How does a binder grip a surface where nonpolar side chains lie among charged and polar ones? It has to cover the former while leaving the latter with partners or access to water. That is the problem posed by this site on a radical SAM protein from Pseudomonadota.

Target sequence: MNMTKVTNAQASVIWELTYHCGLLCVMCPFTQLSDAYRVKPQYLDREELIRVAEYLLSFPLDTRITLTGGEPLFSEHFSVVYETLASQQPVNLLSSAIKITEEQFELIEKLPPQSITVSLDGPAKIHDKIRAHKNAFAKTVKNIRRLREICGDKTDFKINCTINSLNIPHLSELYHWCEGEGLPLQLQHLWFLDQQMQIKCFDTIEAEFPVLNKHQFSTSQVDLNLLDKLKQQLQLLEGKVDLLPNVPLSRVDDYYSKPTYFANNSCTKVDNSIRIDPYGNVTPCLGIPFGNLKEHSLEEIYFSSMRQKFLNTIHNGLYTVCSRCCKNSSTNEQSVPMDVIDTIDIREIS

The starting design is a helical minibinder of 89 residues: MDDEELEEMERALLRRAAERSDPRDRRVTRAERKERVKELFPLLEQFYELEQLRDRIQERRRRGDDGPEAERDEARYRALQERLRRALR

Backbone model:
């Protein structure tokens, strides 16, 4: 059993500013707490968000901060959070980039982020169909081009596309568009798990740790008749795109058709990473709150015995809900910290 | 075992970390705050080891395991417990 060392490590922080996604989605899966809660959590207000940003800036480990959520640009307080952080250290953004205000363009030009990853679900017709939003692709592309103009070489841009039944036949077409724009493409395998498996697994976890929601992953899957087409597309794109998790072609059928998929039997990927939700809960990759920043400092939560107990638990074995984890299901990764990109989650594709 | 004592040790350690890291403390720079918290890291790691030893000792006792490894764990626990008591006084 390996102890987690606290020195000289970079902490990866995924900060979800809001669950609002711009499709008027009034409910996120993470807002349905267990029946034990009497009062639903409230989003952090402006002063609380500034305090969280200050906790991150003062944290003794170097931090890699990624702002996300449903759509982080739709957070009422995006500008104050972003300016507080980006004036002091690099910040990374995950966004649909479908709507950006002039104030936000001016702020980003003044304080260019380290990176912007933009979600595109496919070529124009496919993207618009998946998003149920006329001209969504055209609007996003216009904004990407403007962001690249105002940020220049100071900001790394990447396109992420989550694989689903609608876009599988069109992945090469999306790649060629990205190549023509000079934009790297990452393809992400769908993260899903059977609902009853999720509930049963979180019942087991709840015996040792608090749990925010016993249904945290999408149950949506790809049409299995499309797997041969998917493999054909992935073969054409070999060496041309990043694939997350990096599943070998020979294992793609297993990934989608079996009840679970694992490349490893234990995990150290969360040793230096946390997520912060819109309510101030600090969690690992899963909705297991180690504490809330309204009540405790980041140091009190990050160095707590509860977090250490969780890390020790997953060093010795995975939970069923670790299935298809984009970090731990890659065949070529064993001991590296979590990558920021696994924050493009089930909420964007459900 | 000493579950209540370990809870008190944790509270003392985390309170020190929170006080040293307080961003509202204008008497020190951000870099100095980070350095002062890092000075606690050896104590935090010793405390984590103490907790792991407690759990391992409790499990060995439940199974009736009292061999040489159990004796080494108990001796290490007592030494570490005394060191932490002194440091947190």

All structures and binding outcomes here are computed, not measured. Each trial makes substitutions in the template, the best binder so far.

## Trial 1

Following V37L/L44M/Y48R, how does the binder compare with the starting design?

It is predicted to bind better and becomes the template. On helix 2, L37 keeps target P60 and adds E299, while M44 stays against target F303. R48 retains the hydrogen bond to that residue's backbone but leaves target M3 and V6. The binder also shifts, and its R30 gains a salt bridge with target E54. No substitution can be credited alone.

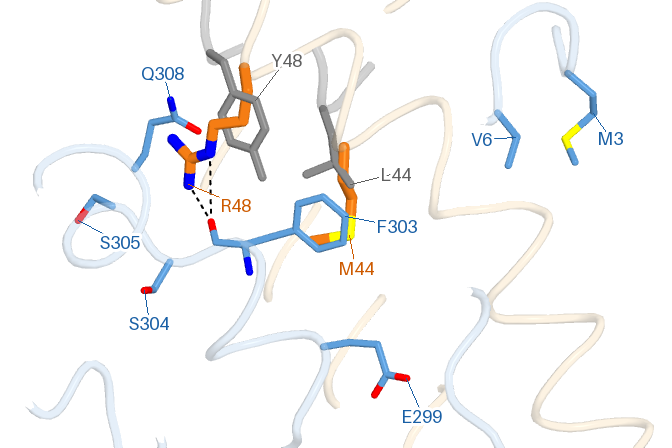
Y48R and L44M near target F303 and Q308, with old side chains gray, new ones orange and target residues blue. The close-ups each come from a single predicted structure, whose polar contacts are dashed; a bond that most other predictions lack is treated as absent in the text.

## Trial 2

Does K34L/K38Q/M44F improve on the template?

No, predicted binding declines sharply. In the template's helix 2, both lysines rest against target P60, and M44 meets target F303. The variant cannot be placed reliably, so its contacts offer no explanation.

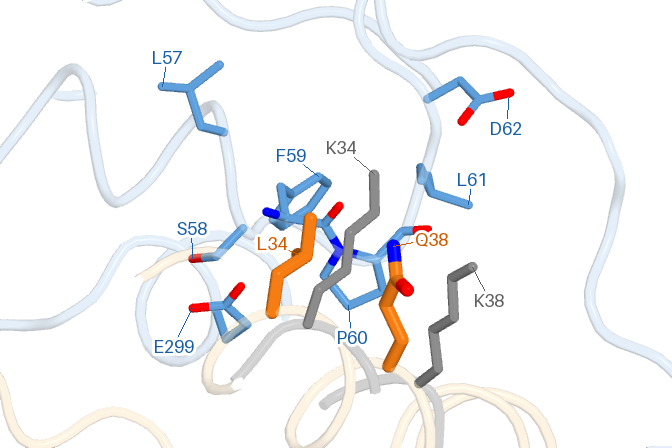
K34L and K38Q, overlaid on the template's pose, near target S58 and P60.

## Trial 3

Does P23V/R30H/R33N leave the target bound more firmly?

No, far less firmly in the prediction. Loop residue P23 touches target R51, E54 and Y55, while R30 and R33 on helix 2 form salt bridges with target E54. Losing those charges may be costly, but the variant's position is too uncertain to tell.

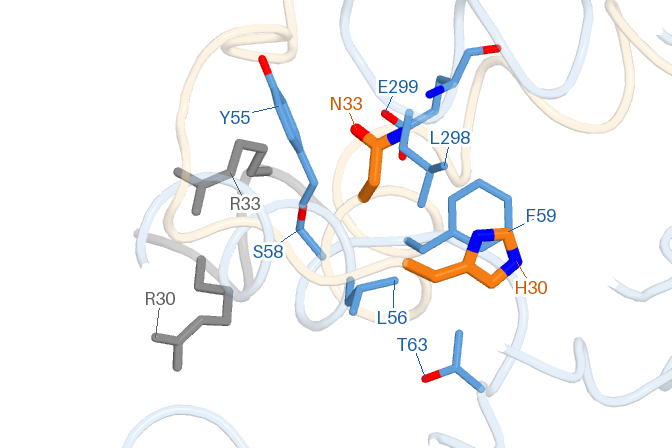
R30H and R33N, overlaid on the template's pose, near target Y55 and S58.

## Trial 4

Is A17L/E45F/Y77L better, worse or the same for binding?

Better, as modelled, and it becomes the template. On helix 1, A17 only grazes the target, whereas L17 lies against target E299 and F303. On helix 2, F45 replaces a carboxylate beside target F303 and also reaches L61. Both plausibly bury more nonpolar surface, though neither is tested alone. Position 77, on helix 3, makes no lasting contact before or after.

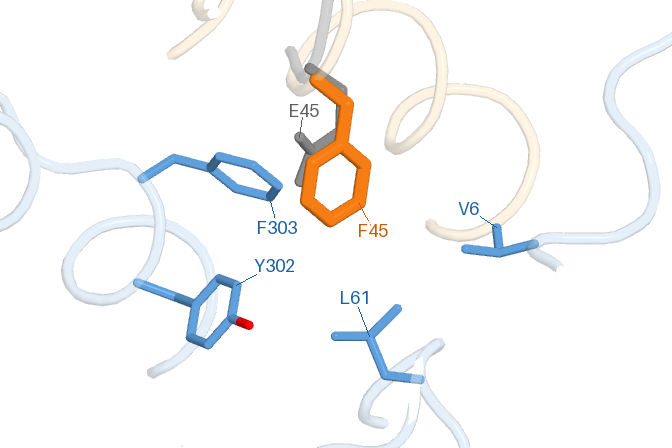
E45F with target V6, L61, Y302 and F303.

## Trial 5

What is the binding outcome of R30N?

Predicted binding is impaired. R30 pairs with target E54, hydrogen-bonds to Q88 and lies along L57 and S58. The shorter, neutral asparagine merely touches target E54 and L57, suggesting that reach and charge matter here.

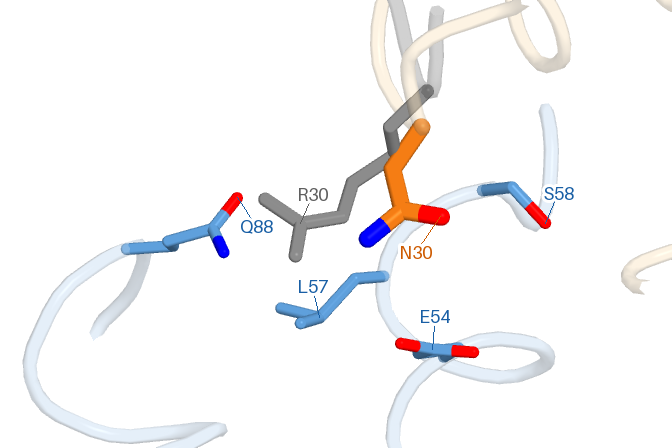
R30N with target E54, L57, S58 and Q88.

## Trial 6

If only P23V is changed, how does affinity compare?

Predicted affinity is higher, and this variant becomes the template. Proline touches target R51 and Y55, while valine also meets E54, perhaps through a closer fit or a freer loop. This points to the arginine substitutions as the likelier problem in trial 3.

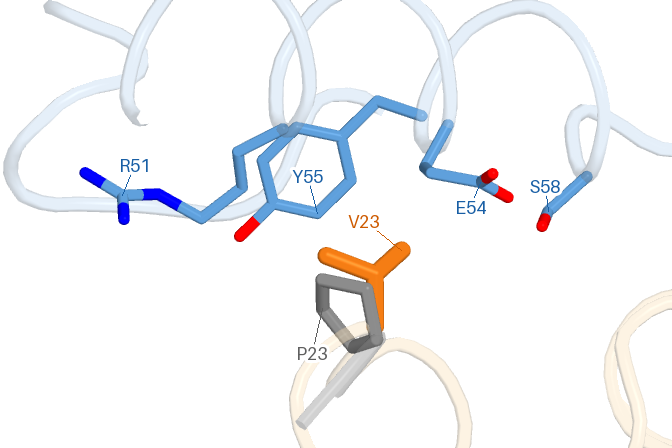
P23V with target R51, E54 and Y55.

## Trial 7

After R33V/L37M/K38L, how does binding compare with the template's?

It is predicted to be far worse. V33 cannot keep arginine's hydrogen bond to target S58, and L38 trades target P60 for M3, although M37 preserves leucine's contacts. Binder R30 also loses target Q88, so the damage may extend beyond the substituted positions.

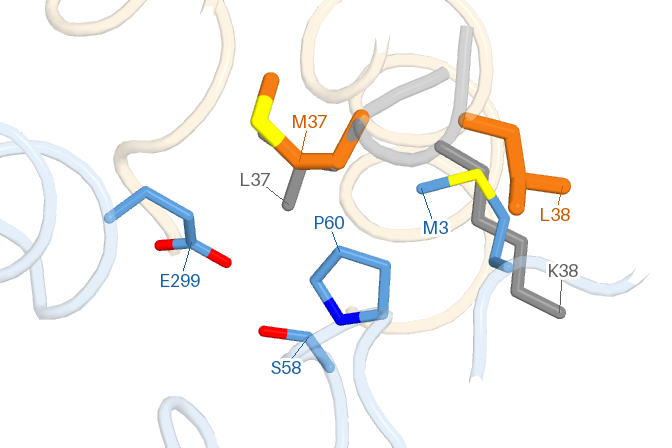
L37M and K38L with target M3, P60 and E299.

## Trial 8

Does the L17A/K38A/F41V version have improved binding?

No, computed binding falls steeply. F41, on helix 2, spans target F59, P60, L61, E299 and F303, of which valine reaches only P60. Both alanines scarcely meet the target. Shrinking these side chains together probably leaves the interface poorly filled.

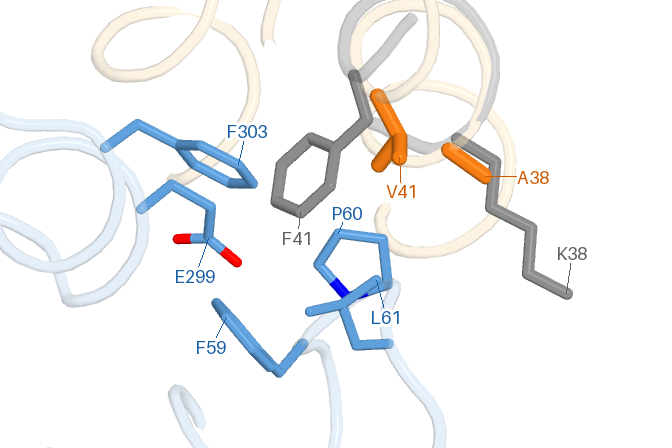
F41V and K38A with target F59, P60, L61 and F303.

## Trial 9

Does M44Y give a firmer hold on the target?

No, the predicted hold is much weaker. Methionine rests on target F303, while the tyrosine variant has no dependable pose. Leucine and methionine both fit here, whereas variants carrying phenylalanine or tyrosine fare badly, so a rigid ring may be too bulky.

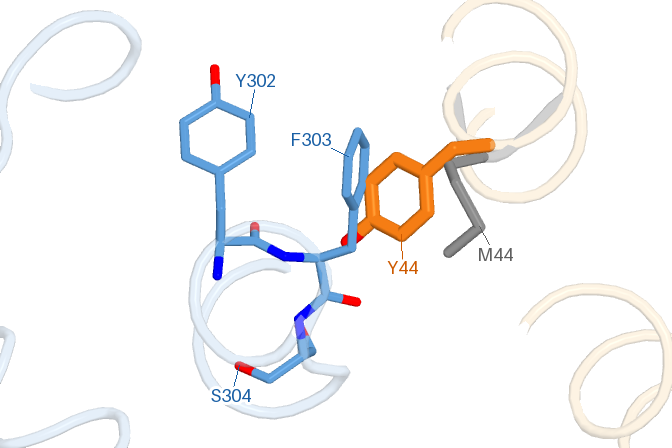
M44Y, overlaid on the template's pose, near target Y302, F303 and S304.

## Trial 10

Is R24L/R30A/F45W better than the template, worse or the same?

Far worse, by prediction. In the loop, L24 removes a positive charge near target R51 but loses that contact too. A30 gives up the bonds to target E54 and Q88. W45 keeps phenylalanine's partners and adds target M1. Given trial 5, losing R30 is a likely contributor.

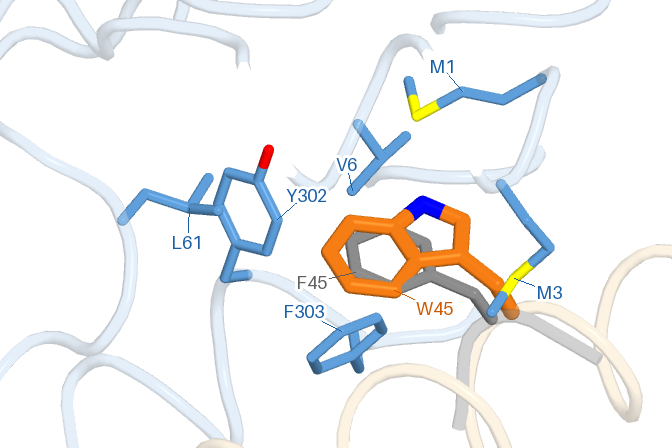
F45W with target M1, M3, V6, Y302 and F303.

## Trial 11

What does R33F/R48P/E49M do to binding?

It severely impairs predicted binding. In the template, R33 hydrogen-bonds to target S58 and R48 to the target's F303 backbone, while E49 only brushes target N2. No trustworthy pose emerges for the variant. Proline may disrupt helix 2, but its effect is not isolated.

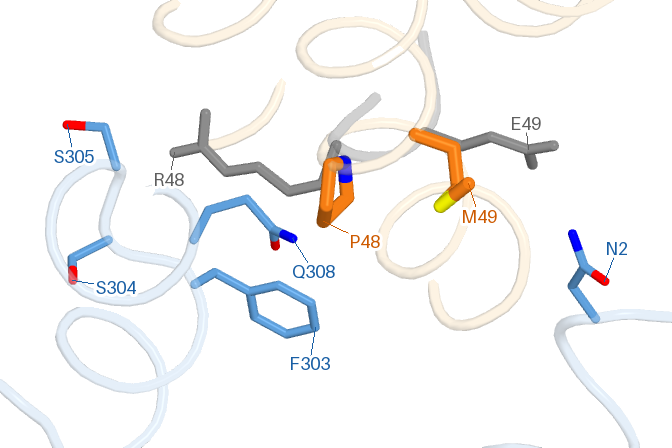
R48P and E49M, overlaid on the template's pose, near target N2, F303 and Q308.

## Trial 12

Suppose the template carries R30K/K38Q/F45Y: how does its affinity compare?

Expected affinity is much lower, despite new hydrogen bonds from Q38 to the target's P60 backbone and from Y45 to target Y302. K30 stays positive yet loses target E54 and Q88, and binder R33 loses its hydrogen bond to target S58. Charge alone seems insufficient at position 30, where arginine's broad guanidinium group can serve several partners.

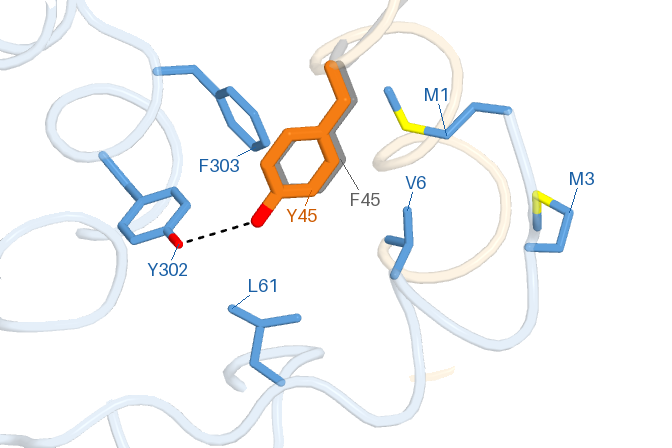
F45Y with target V6, Y302 and F303.

## Trial 13

With L17I/F41L/Q52M, how does the binder fare against the template?

It is predicted to bind worse. I17 loses target F303, and L41 loses target F59 and E299. On helix 2, M52 still touches target N312 but lacks glutamine's hydrogen bond. Side-chain shape may matter as well as nonpolar character, though these effects cannot be separated.

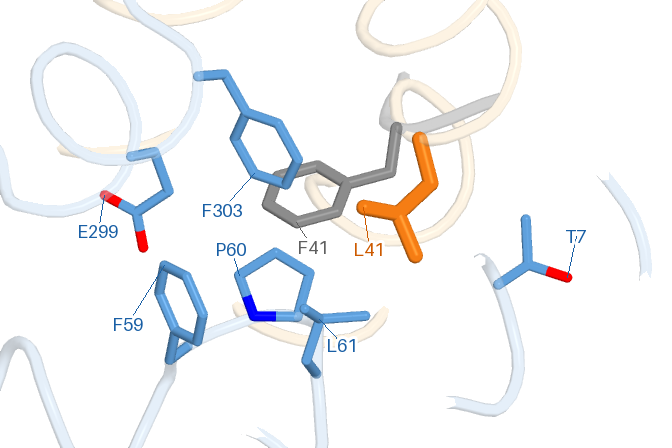
F41L with target F59, P60, L61, E299 and F303.

## Trial 14

Is the target held more firmly with L37G/F41V/R48K?

No, much less firmly, as modelled. G37 hardly reaches target P60, V41 loses target F59, L61 and E299, and K48 lacks the hydrogen bond to the target's F303 backbone. The binder shifts, plausibly because helix 2 has lost so much support.

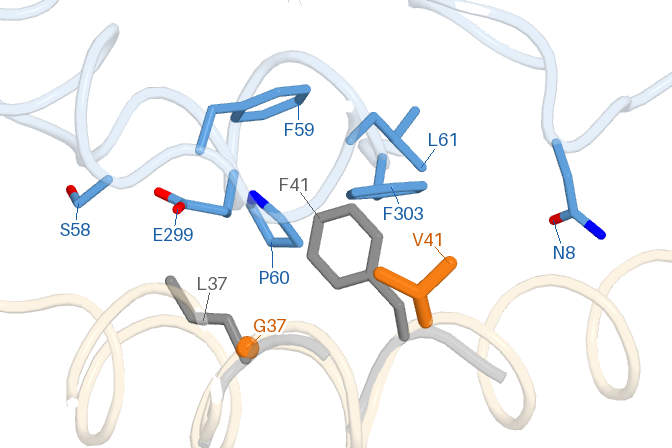
F41V and L37G with target F59, P60, L61 and E299.

## What does this target want from a binder?

The best design comes from trial 6. It carries A17L/P23V/V37L/L44M/E45F/Y48R/Y77L and is predicted to bind far better than the start.

Final sequence: MDDEELEEMERALLRRLAERSDVRDRRVTRAERKERLKELFPLMFQFRELEQLRDRIQERRRRGDDGPEAERDEARLRALQERLRRALR

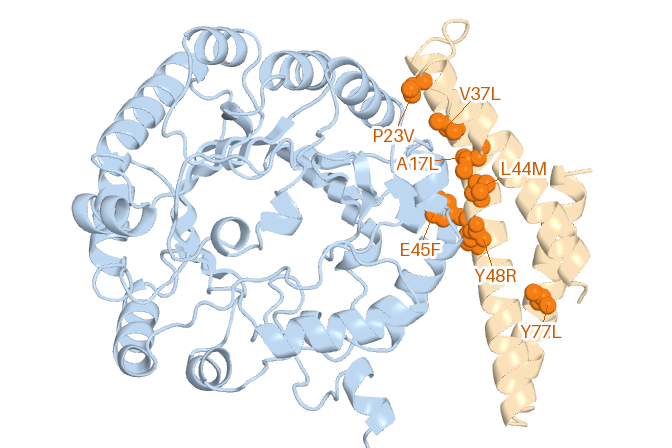
The final complex, with the target pale blue, the binder pale orange and side chains that differ from the start as orange spheres.

The predictions favor nonpolar coverage around target P60, L61 and F303. On the binder, that means phenylalanine at 41 and 45, leucine at 17 and 37, and flexible methionine at 44. Valine suits loop position 23, beside target Y55.

Around that patch, they favor arginine at 30 for target E54 and Q88, at 33 for target S58, and at 48 for the target's F303 backbone. The best design also keeps K38 against target P60 and Q52 bonded to target N312.

They disfavor replacing R30, an aromatic ring at 44, smaller side chains at 41, and glycine at 37 or proline at 48. Only P23V, R30N and M44Y are tested alone, so the other preferences are inferred from combined substitutions.